Scientist: The target is the bacterial Fe-S metabolism protein SufE.

Target sequence: MTLSEKRDALVETFTLLPDDEERFRHLLTLGRRYAALDARYHTDDRLLPGCISRLWLQPELRDGRCYFHMDADAQISKGIAALMCDFYNGETPADILATEPDFLAEVGLPQALSANRSNALASLRRYIKAFAQSCLQPASA

Starting binder: SFEEILRNGTAEEILTFAFRLLRERKPDPPDSAEAALDRLDPFLASDDRGKAAEILEEFYRRVRQ

Structure prediction before any mutation:
Amino acid sequence: MTLSEKRDALVETFTLLPDDEERFRHLLTLGRRYAALDARYHTDDRLLPGCISRLWLQPELRDGRCYFHMDADAQISKGIAALMCDFYNGETPADILATEPDFLAEVGLPQALSANRSNALASLRRYIKAFAQSCLQPASA
Amino acid sequence: SFEEILRNGTAEEILTFAFRLLRERKPDPPDSAEAALDRLDPFLASDDRGKAAEILEEFYRRVRQ
Repeated sequence: MTLSEKRDALVETFTLLPDDEERFRHLLTLGRRYAALDARYHTDDRLLPGCISRLWLQPELRDGRCYFHMDADAQISKGIAALMCDFYNGETPADILATEPDFLAEVGLPQALSANRSNALASLRRYIKAFAQSCLQPASA
Repeated sequence: SFEEILRNGTAEEILTFAFRLLRERKPDPPDSAEAALDRLDPFLASDDRGKAAEILEEFYRRVRQ
């Protein structure tokens, strides 16, 4: 499935839900699909900077594709992060770098969830792009 | 009901109730609704129901006035 097809599928999933409460429930369900990281991985160097809630990330390059394992101390934050991670997981570094997460404006998340979350989403985007970039650099690192 | 959700609700049920309350009422400044969810969510994740109940009760009172 291409990133364009994943974007369309994510947008369709949310827009087919009957109201904002069902969209909110679905968001929480996405977060619950991410297994909690073992407590030993709740370390400061895994925390996403600039977030009010704690969000831990563990990226992995496997078979030329990026995977973002994630945990959070708040379910709403976890769900929003899961939406971003679901979009990019299993994609090549080049495709991640080439593709912006513009679907977030289209999924119709309630305004009550969006304004304070934009800083966390921007930080998460930067983290994901930085990891993908590091995967494309020569083995000088 | 509010009391039943507080006493017996799962974290998801409590967050969903709070979200409905925000949607049905105008919070004072718009950012206060988002701040209320942000205050509540971590205490539910840590299973601190006493603190979560205090926050939800304060918010419920303010929204219903």

Colleague: All structures and binding effects here are computed predictions, not laboratory measurements.

Scientist: Binder Arg23, in helix 2, grazes target Asp20 and Glu21. Does Arg23Lys make it bind better?

Colleague: No, predicted binding stays about the same, so the starting design remains the template. Lysine rests against target Asp20 and keeps the positive charge, which probably suits this acidic patch.

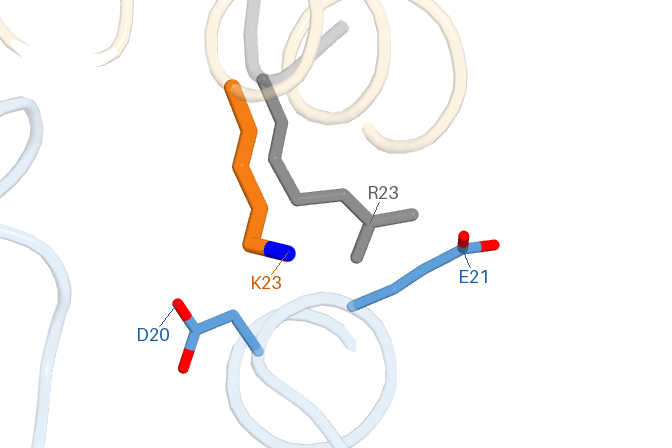
Arg23Lys near target Asp20 and Glu21, with the old side chain gray, the new one orange and target residues blue. In every panel, a dashed line is a polar contact in that particular model; a bond that most other predictions lack is treated as absent in the text.

Scientist: Binder Leu15 contacts target Phe24, Leu28, Gln75 and Ile76, while binder Phe19 meets target Asp20, Glu21, Phe24 and Pro110. Do Leu15Val and Phe19Tyr sacrifice binding strength?

Colleague: Yes, predicted strength falls, and no reliable pose emerges. Valine may underfill the hydrophobic patch, or tyrosine's hydroxyl may fit poorly; their effects can't be separated.

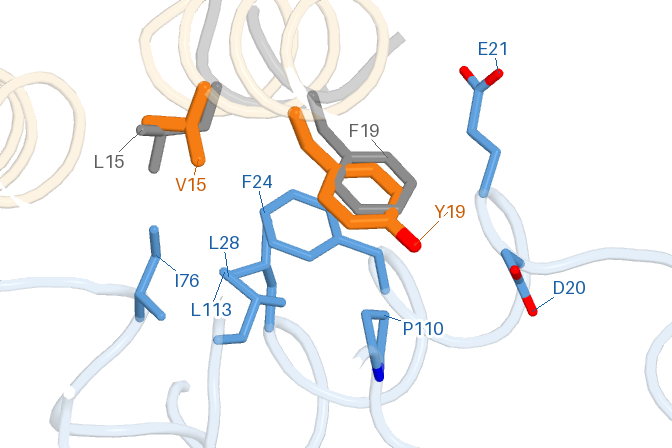
Leu15Val and Phe19Tyr with target residues including Phe24, Leu28, Ile76 and Pro110.

Scientist: Binder Pro42, in helix 3, just reaches target Asp73. Should Pro42Asp be avoided?

Colleague: No, it boosts predicted binding and joins the template. Aspartate only brushes target Ile52, Ser53 and Ala74. However, binder Asp41 gains a hydrogen bond to target Ser77's backbone and binder Ala45 meets target Ala74, though contacts with target Leu28 and Asn116 are lost. Removing proline may let the helix settle better.

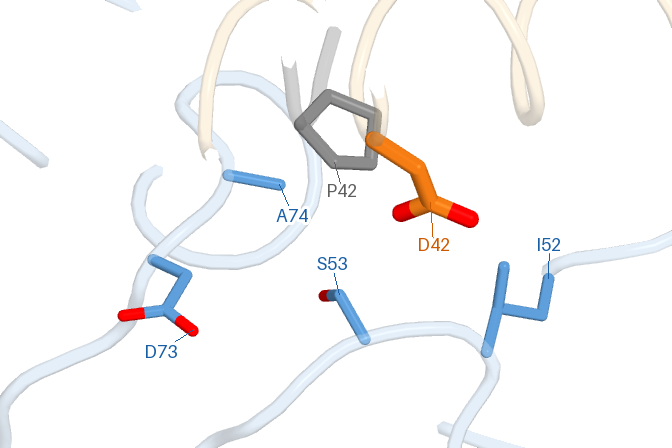
Pro42Asp with target Ile52, Ser53, Asp73 and Ala74.

Scientist: Binder Ala35 skims target Asn116. Is binding worse or better with Ala35Phe?

Colleague: Neither; the prediction is essentially unchanged, and the template stays. The ring also just skims that asparagine, so its bulk apparently finds nothing to fill.

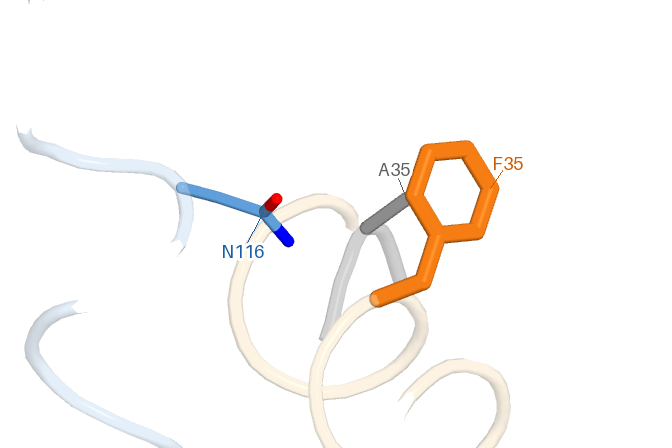
Ala35Phe beside target Asn116.

Scientist: Binder Glu12 touches target Leu28 and forms a salt bridge with target Arg32. Binder Leu15 now lies against target Phe24 and Ile76. True or false: Glu12Met with Leu15Met would favor binding.

Colleague: False; the pair is predicted to disfavor it, and the pose becomes uncertain. Losing the salt bridge could be responsible, as could swapping a branched leucine for a more flexible chain.

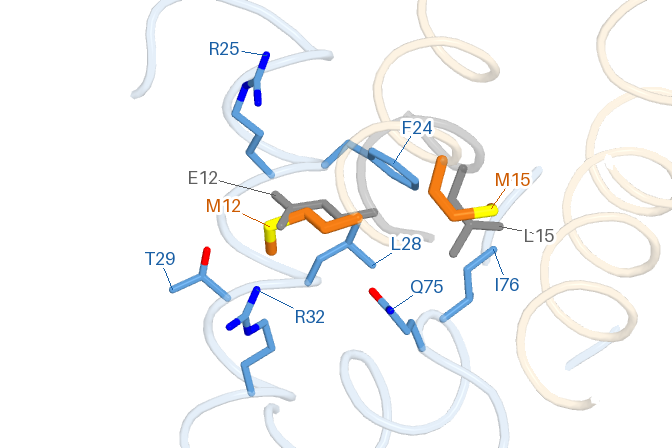
Glu12Met and Leu15Met with target residues including Phe24, Leu28, Arg32 and Ile76.

Scientist: Binder Arg23 now forms a salt bridge with target Asp20. Binder Asp41 sits against target Ala74 and hydrogen-bonds to the backbone of target Gln75, Ile76 and Ser77. Do Arg23Ala and Asp41Gln improve binding?

Colleague: No, predicted binding is far worse, with no dependable pose. Alanine cannot form the salt bridge, and longer, neutral glutamine probably fits the backbone site less well than a compact carboxylate. Either could dominate.

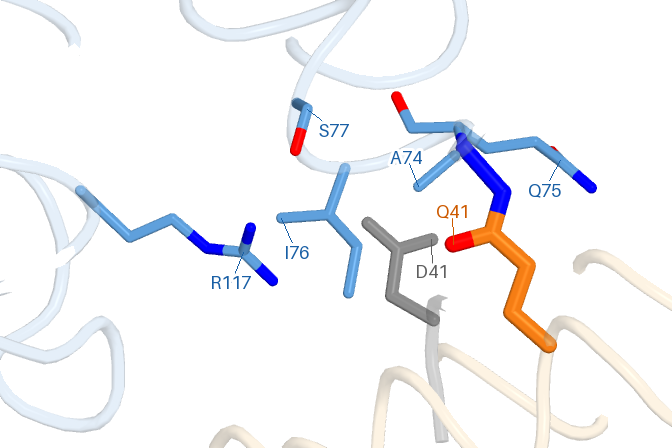
Asp41Gln with target Ala74, Gln75, Ile76, Ser77 and Arg117.

Scientist: Binder Leu22 makes glancing contact with target Ala112. Does Leu22Tyr cost binding strength?

Colleague: No, predicted strength is roughly preserved, and the template is unchanged. Tyrosine only grazes target Gln111 and Ala112, while binder Leu37 loses target Ile76. Position 22 seems peripheral.

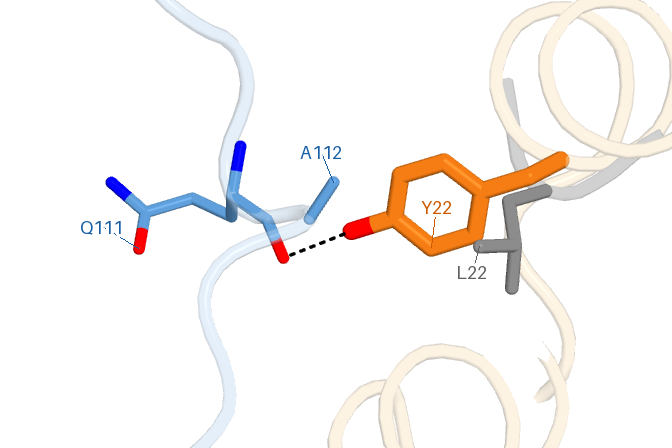
Leu22Tyr near target Gln111 and Ala112.

Scientist: Binder Thr16 contacts target Glu21 and Arg25, and binder Glu34 contacts target Ala112. Should Thr16Ile with Glu34Ala be avoided?

Colleague: No, predicted binding rises, and both enter the template. Isoleucine keeps threonine's contacts and adds target Phe24 and Leu28. Alanine nestles against target Ala112 and Asn116, and binder Pro30 reaches target Gln111. Fuller hydrophobic coverage is a plausible reason, but neither mutation is isolated.

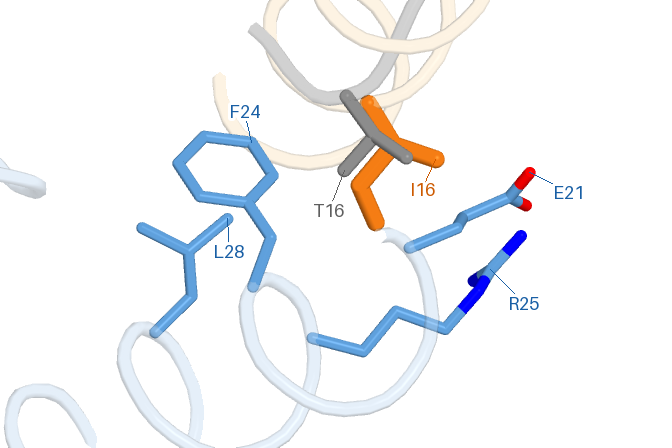
Thr16Ile with target Glu21, Phe24, Arg25 and Leu28.

Scientist: Binder Ala35 still skims target Asn116, and binder Phe59, in helix 4, has no lasting target contact. Is binding worse or better with Ala35Glu and Phe59Leu?

Colleague: Better, by prediction, and both are carried forward. Glutamate merely brushes target Ser114, and leucine stays off the interface. Binder Phe19 trades target Pro110 for Leu109 and Gln111, and binder Arg23 gains a salt bridge to target Asp20, while binder Ile16 and Pro30 lose some contact. The benefit may be indirect, and its source is unclear.

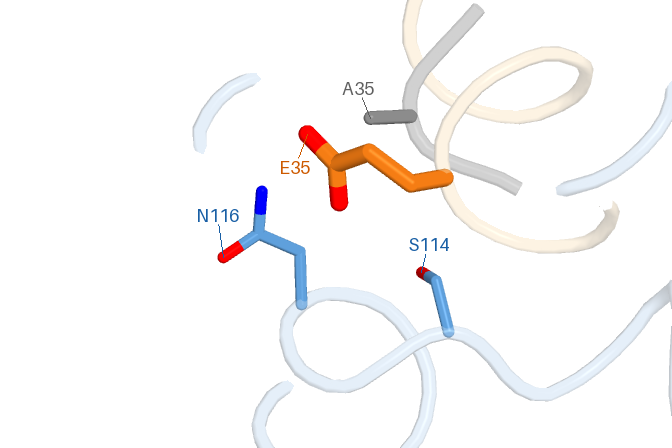
Ala35Glu near target Ser114 and Asn116.

Scientist: Binder Leu15 touches target Phe24, Leu28, Gln75 and Ile76, and binder Arg23 pairs with target Asp20 and Glu21. True or false: Leu15Phe with Arg23Met would favor binding.

Colleague: False; predicted binding drops sharply, and the binder cannot be placed reliably. Phenylalanine may crowd leucine's site, and methionine gives up the positive charge. Both are suspects.

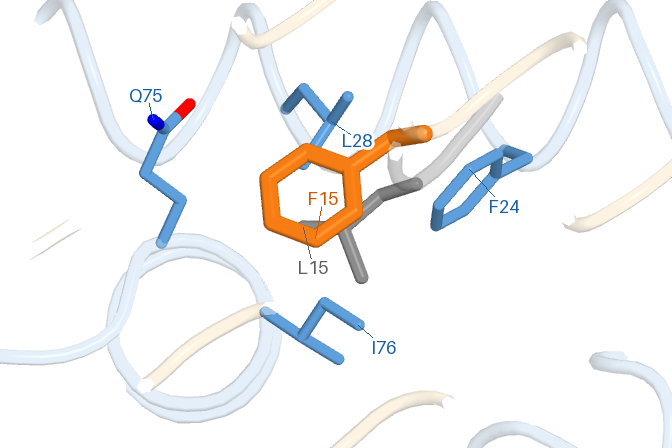
Leu15Phe with target Phe24, Leu28, Gln75 and Ile76.

Scientist: Binder Glu12 still meets target Leu28 and Arg32, and binder Ala34 now lies against target Gln111 and Ser114. Do Glu12Pro and Ala34Gly strengthen binding?

Colleague: No, the design is predicted to bind worse. Proline loses the salt bridge and only grazes target Leu28, Arg32 and Gln75. Glycine makes faint contact with target Ala112 and Asn116, and binder Leu15 slips off target Leu28. Both replacements can also destabilize helices, which may contribute.

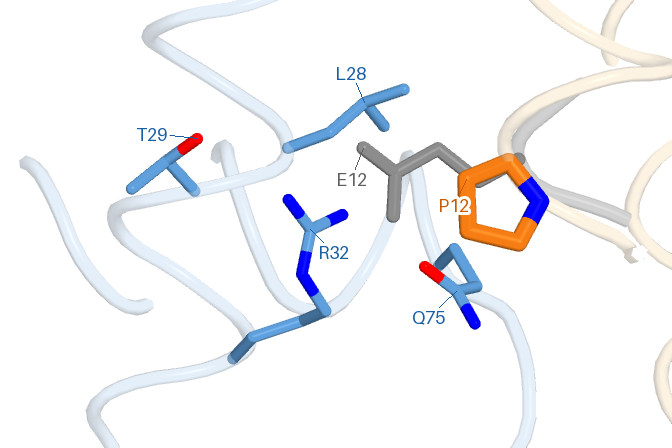
Glu12Pro with target Leu28, Thr29, Arg32 and Gln75.

Scientist: Binder Arg20 forms a salt bridge with target Glu21 but sits near positively charged target Arg25. Does Arg20Ala sacrifice binding strength?

Colleague: Yes, predicted strength falls greatly, leaving no trustworthy pose. As this mutation comes alone, it suggests that the arginine's contact with target Glu21 outweighs any nearby repulsion.

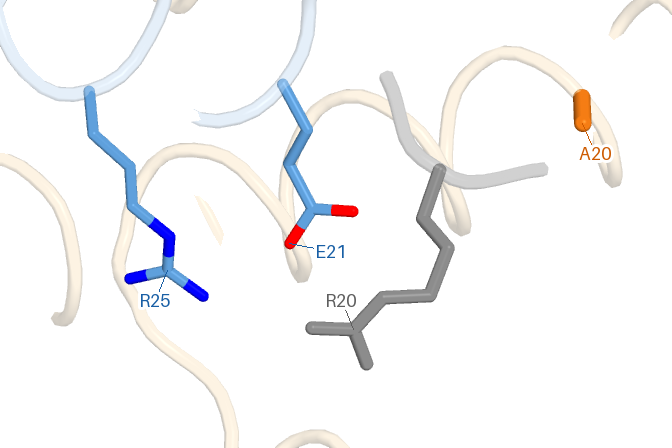
Arg20Ala, overlaid on the earlier design's pose, with target Glu21 and Arg25.

Scientist: Binder Asp47 sits in a loop without persistent target contact. Should Asp47Gly be avoided?

Colleague: No, it improves predicted binding and goes into the template. Glycine stays clear of the target too, so contacts don't explain the gain. It might ease the turn before helix 4.

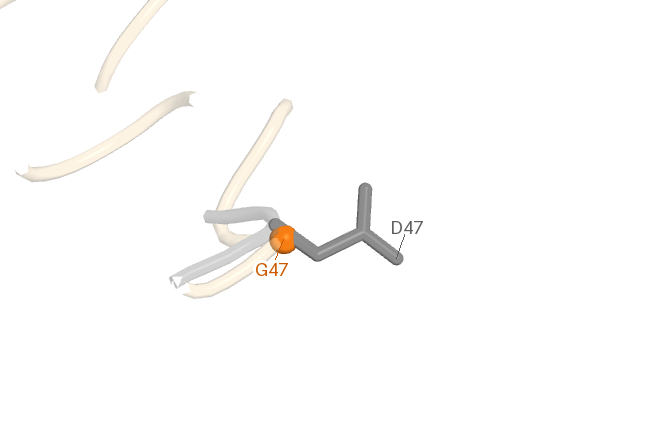
Asp47Gly, with no target residue near enough to draw.

Scientist: Binder Arg49, in helix 4, also lacks steady target contact. Is binding worse or better with Arg49Tyr?

Colleague: Far worse, in the prediction. Tyrosine stays off the interface, yet binder Arg23 loses its salt bridge to target Glu21, and binder Phe19 and Ala34 leave target Gln111, despite some new contacts elsewhere. An effect through the binder's fold is possible, but the cause is unclear.

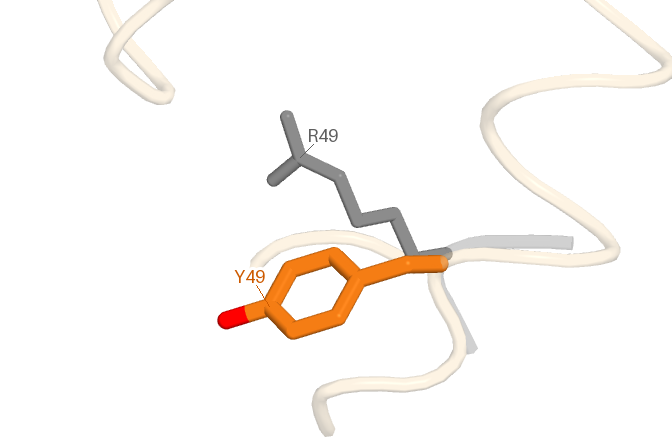
Arg49Tyr, with no target residue within drawing range.

Scientist: Binder Ala11, in helix 2, lightly touches target Gln75. True or false: Ala11Asp would favor binding.

Colleague: False; it is expected to weaken binding. Aspartate makes the same light contact, so the contacts offer no explanation. A charge without a partner may be costly here.

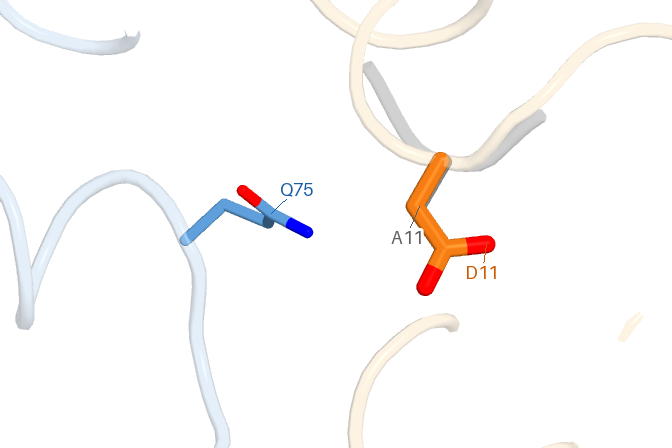
Ala11Asp beside target Gln75.

Scientist: Binder Asp41 keeps its backbone hydrogen bonds and now also pairs with target Arg117. Binder Ala45 rests on target Asp73 and Ala74. Do Asp41Ser and Ala45His make it bind better?

Colleague: No, predicted binding is much worse, and the pose shifts. Serine retains the hydrogen bond to target Gln75 but loses those to Ile76 and Ser77, along with the salt bridge. Histidine bonds to target Asp73's backbone but leaves Ala74, and binder Asp42 comes close to that like-charged aspartate. Losing the carboxylate's network probably hurts, though histidine's bulk may too.

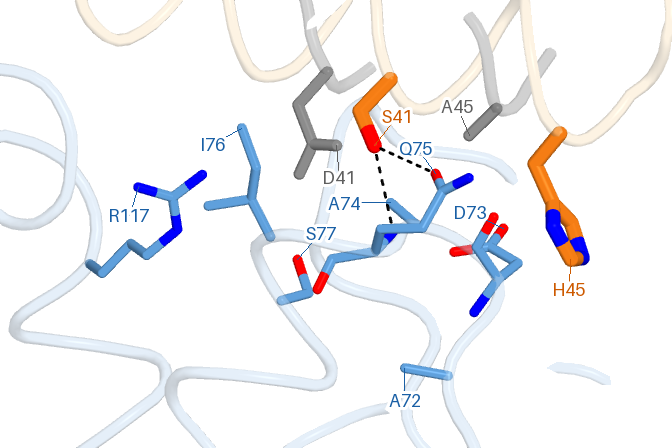
Asp41Ser and Ala45His with target residues including Asp73, Gln75, Ile76, Ser77 and Arg117.

Scientist: Binder Ala11 grazes target Gln75, and binder Asp28, in a loop, has no regular target contact. Does Ala11Asp with Asp28Arg sacrifice binding strength?

Colleague: Yes, the predicted loss is large. Neither new residue adds contacts, binder Phe19 and Ala34 lose target Gln111, and binder Arg23 loses its salt bridge to target Asp20. Ala11Asp alone does less harm, so Asp28Arg likely deepens the loss indirectly.

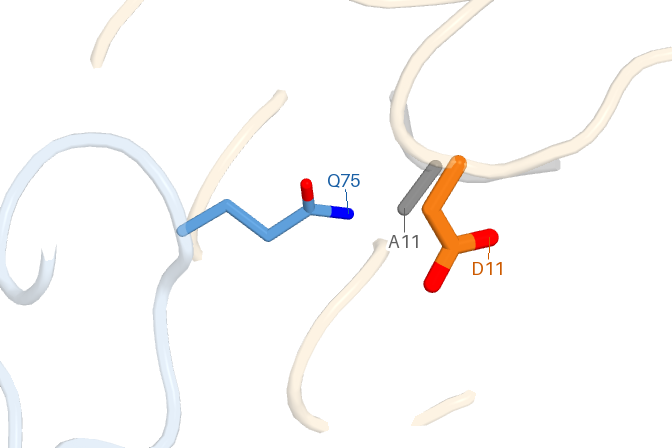
Ala11Asp next to target Gln75.

Scientist: Which design comes out best overall?

Colleague: The template carrying Thr16Ile, Glu34Ala, Ala35Glu, Pro42Asp, Asp47Gly and Phe59Leu. It is predicted to bind far better than the start, with a confidently modelled interface.

Its sequence: SFEEILRNGTAEEILIFAFRLLRERKPDPPDSAAEALDRLDDFLASGDRGKAAEILEELYRRVRQ

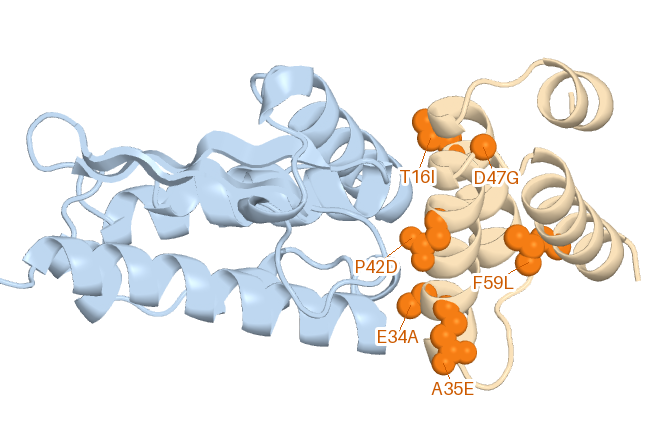
The final complex, with the target pale blue, the binder pale orange and side chains that differ from the start as orange spheres.

Scientist: So what does this target want from a binder?

Colleague: On helix 2, the predictions favor hydrophobic Leu15, Ile16 and Phe19 around target Phe24, flanked by complementary charges: binder Glu12 for target Arg32, and binder Arg20 and a positive residue at 23 for target Asp20 and Glu21.

On helix 3, they favor binder Asp41 against the backbone of target Gln75 to Ser77, sharing target Arg117 with binder Asp38. Small alanines sit at 34 and 45, and aspartate beats proline at 42. Away from the interface, glycine is preferred at 47.

Aromatic bulk at binder positions 22 and 35 brings no predicted gain. The predictions argue against Arg20Ala, Ala11Asp and Arg49Tyr, and probably Asp28Arg. They also discourage replacing binder Glu12, Leu15 or Asp41, or neutralizing position 23, although that evidence comes only from paired mutations.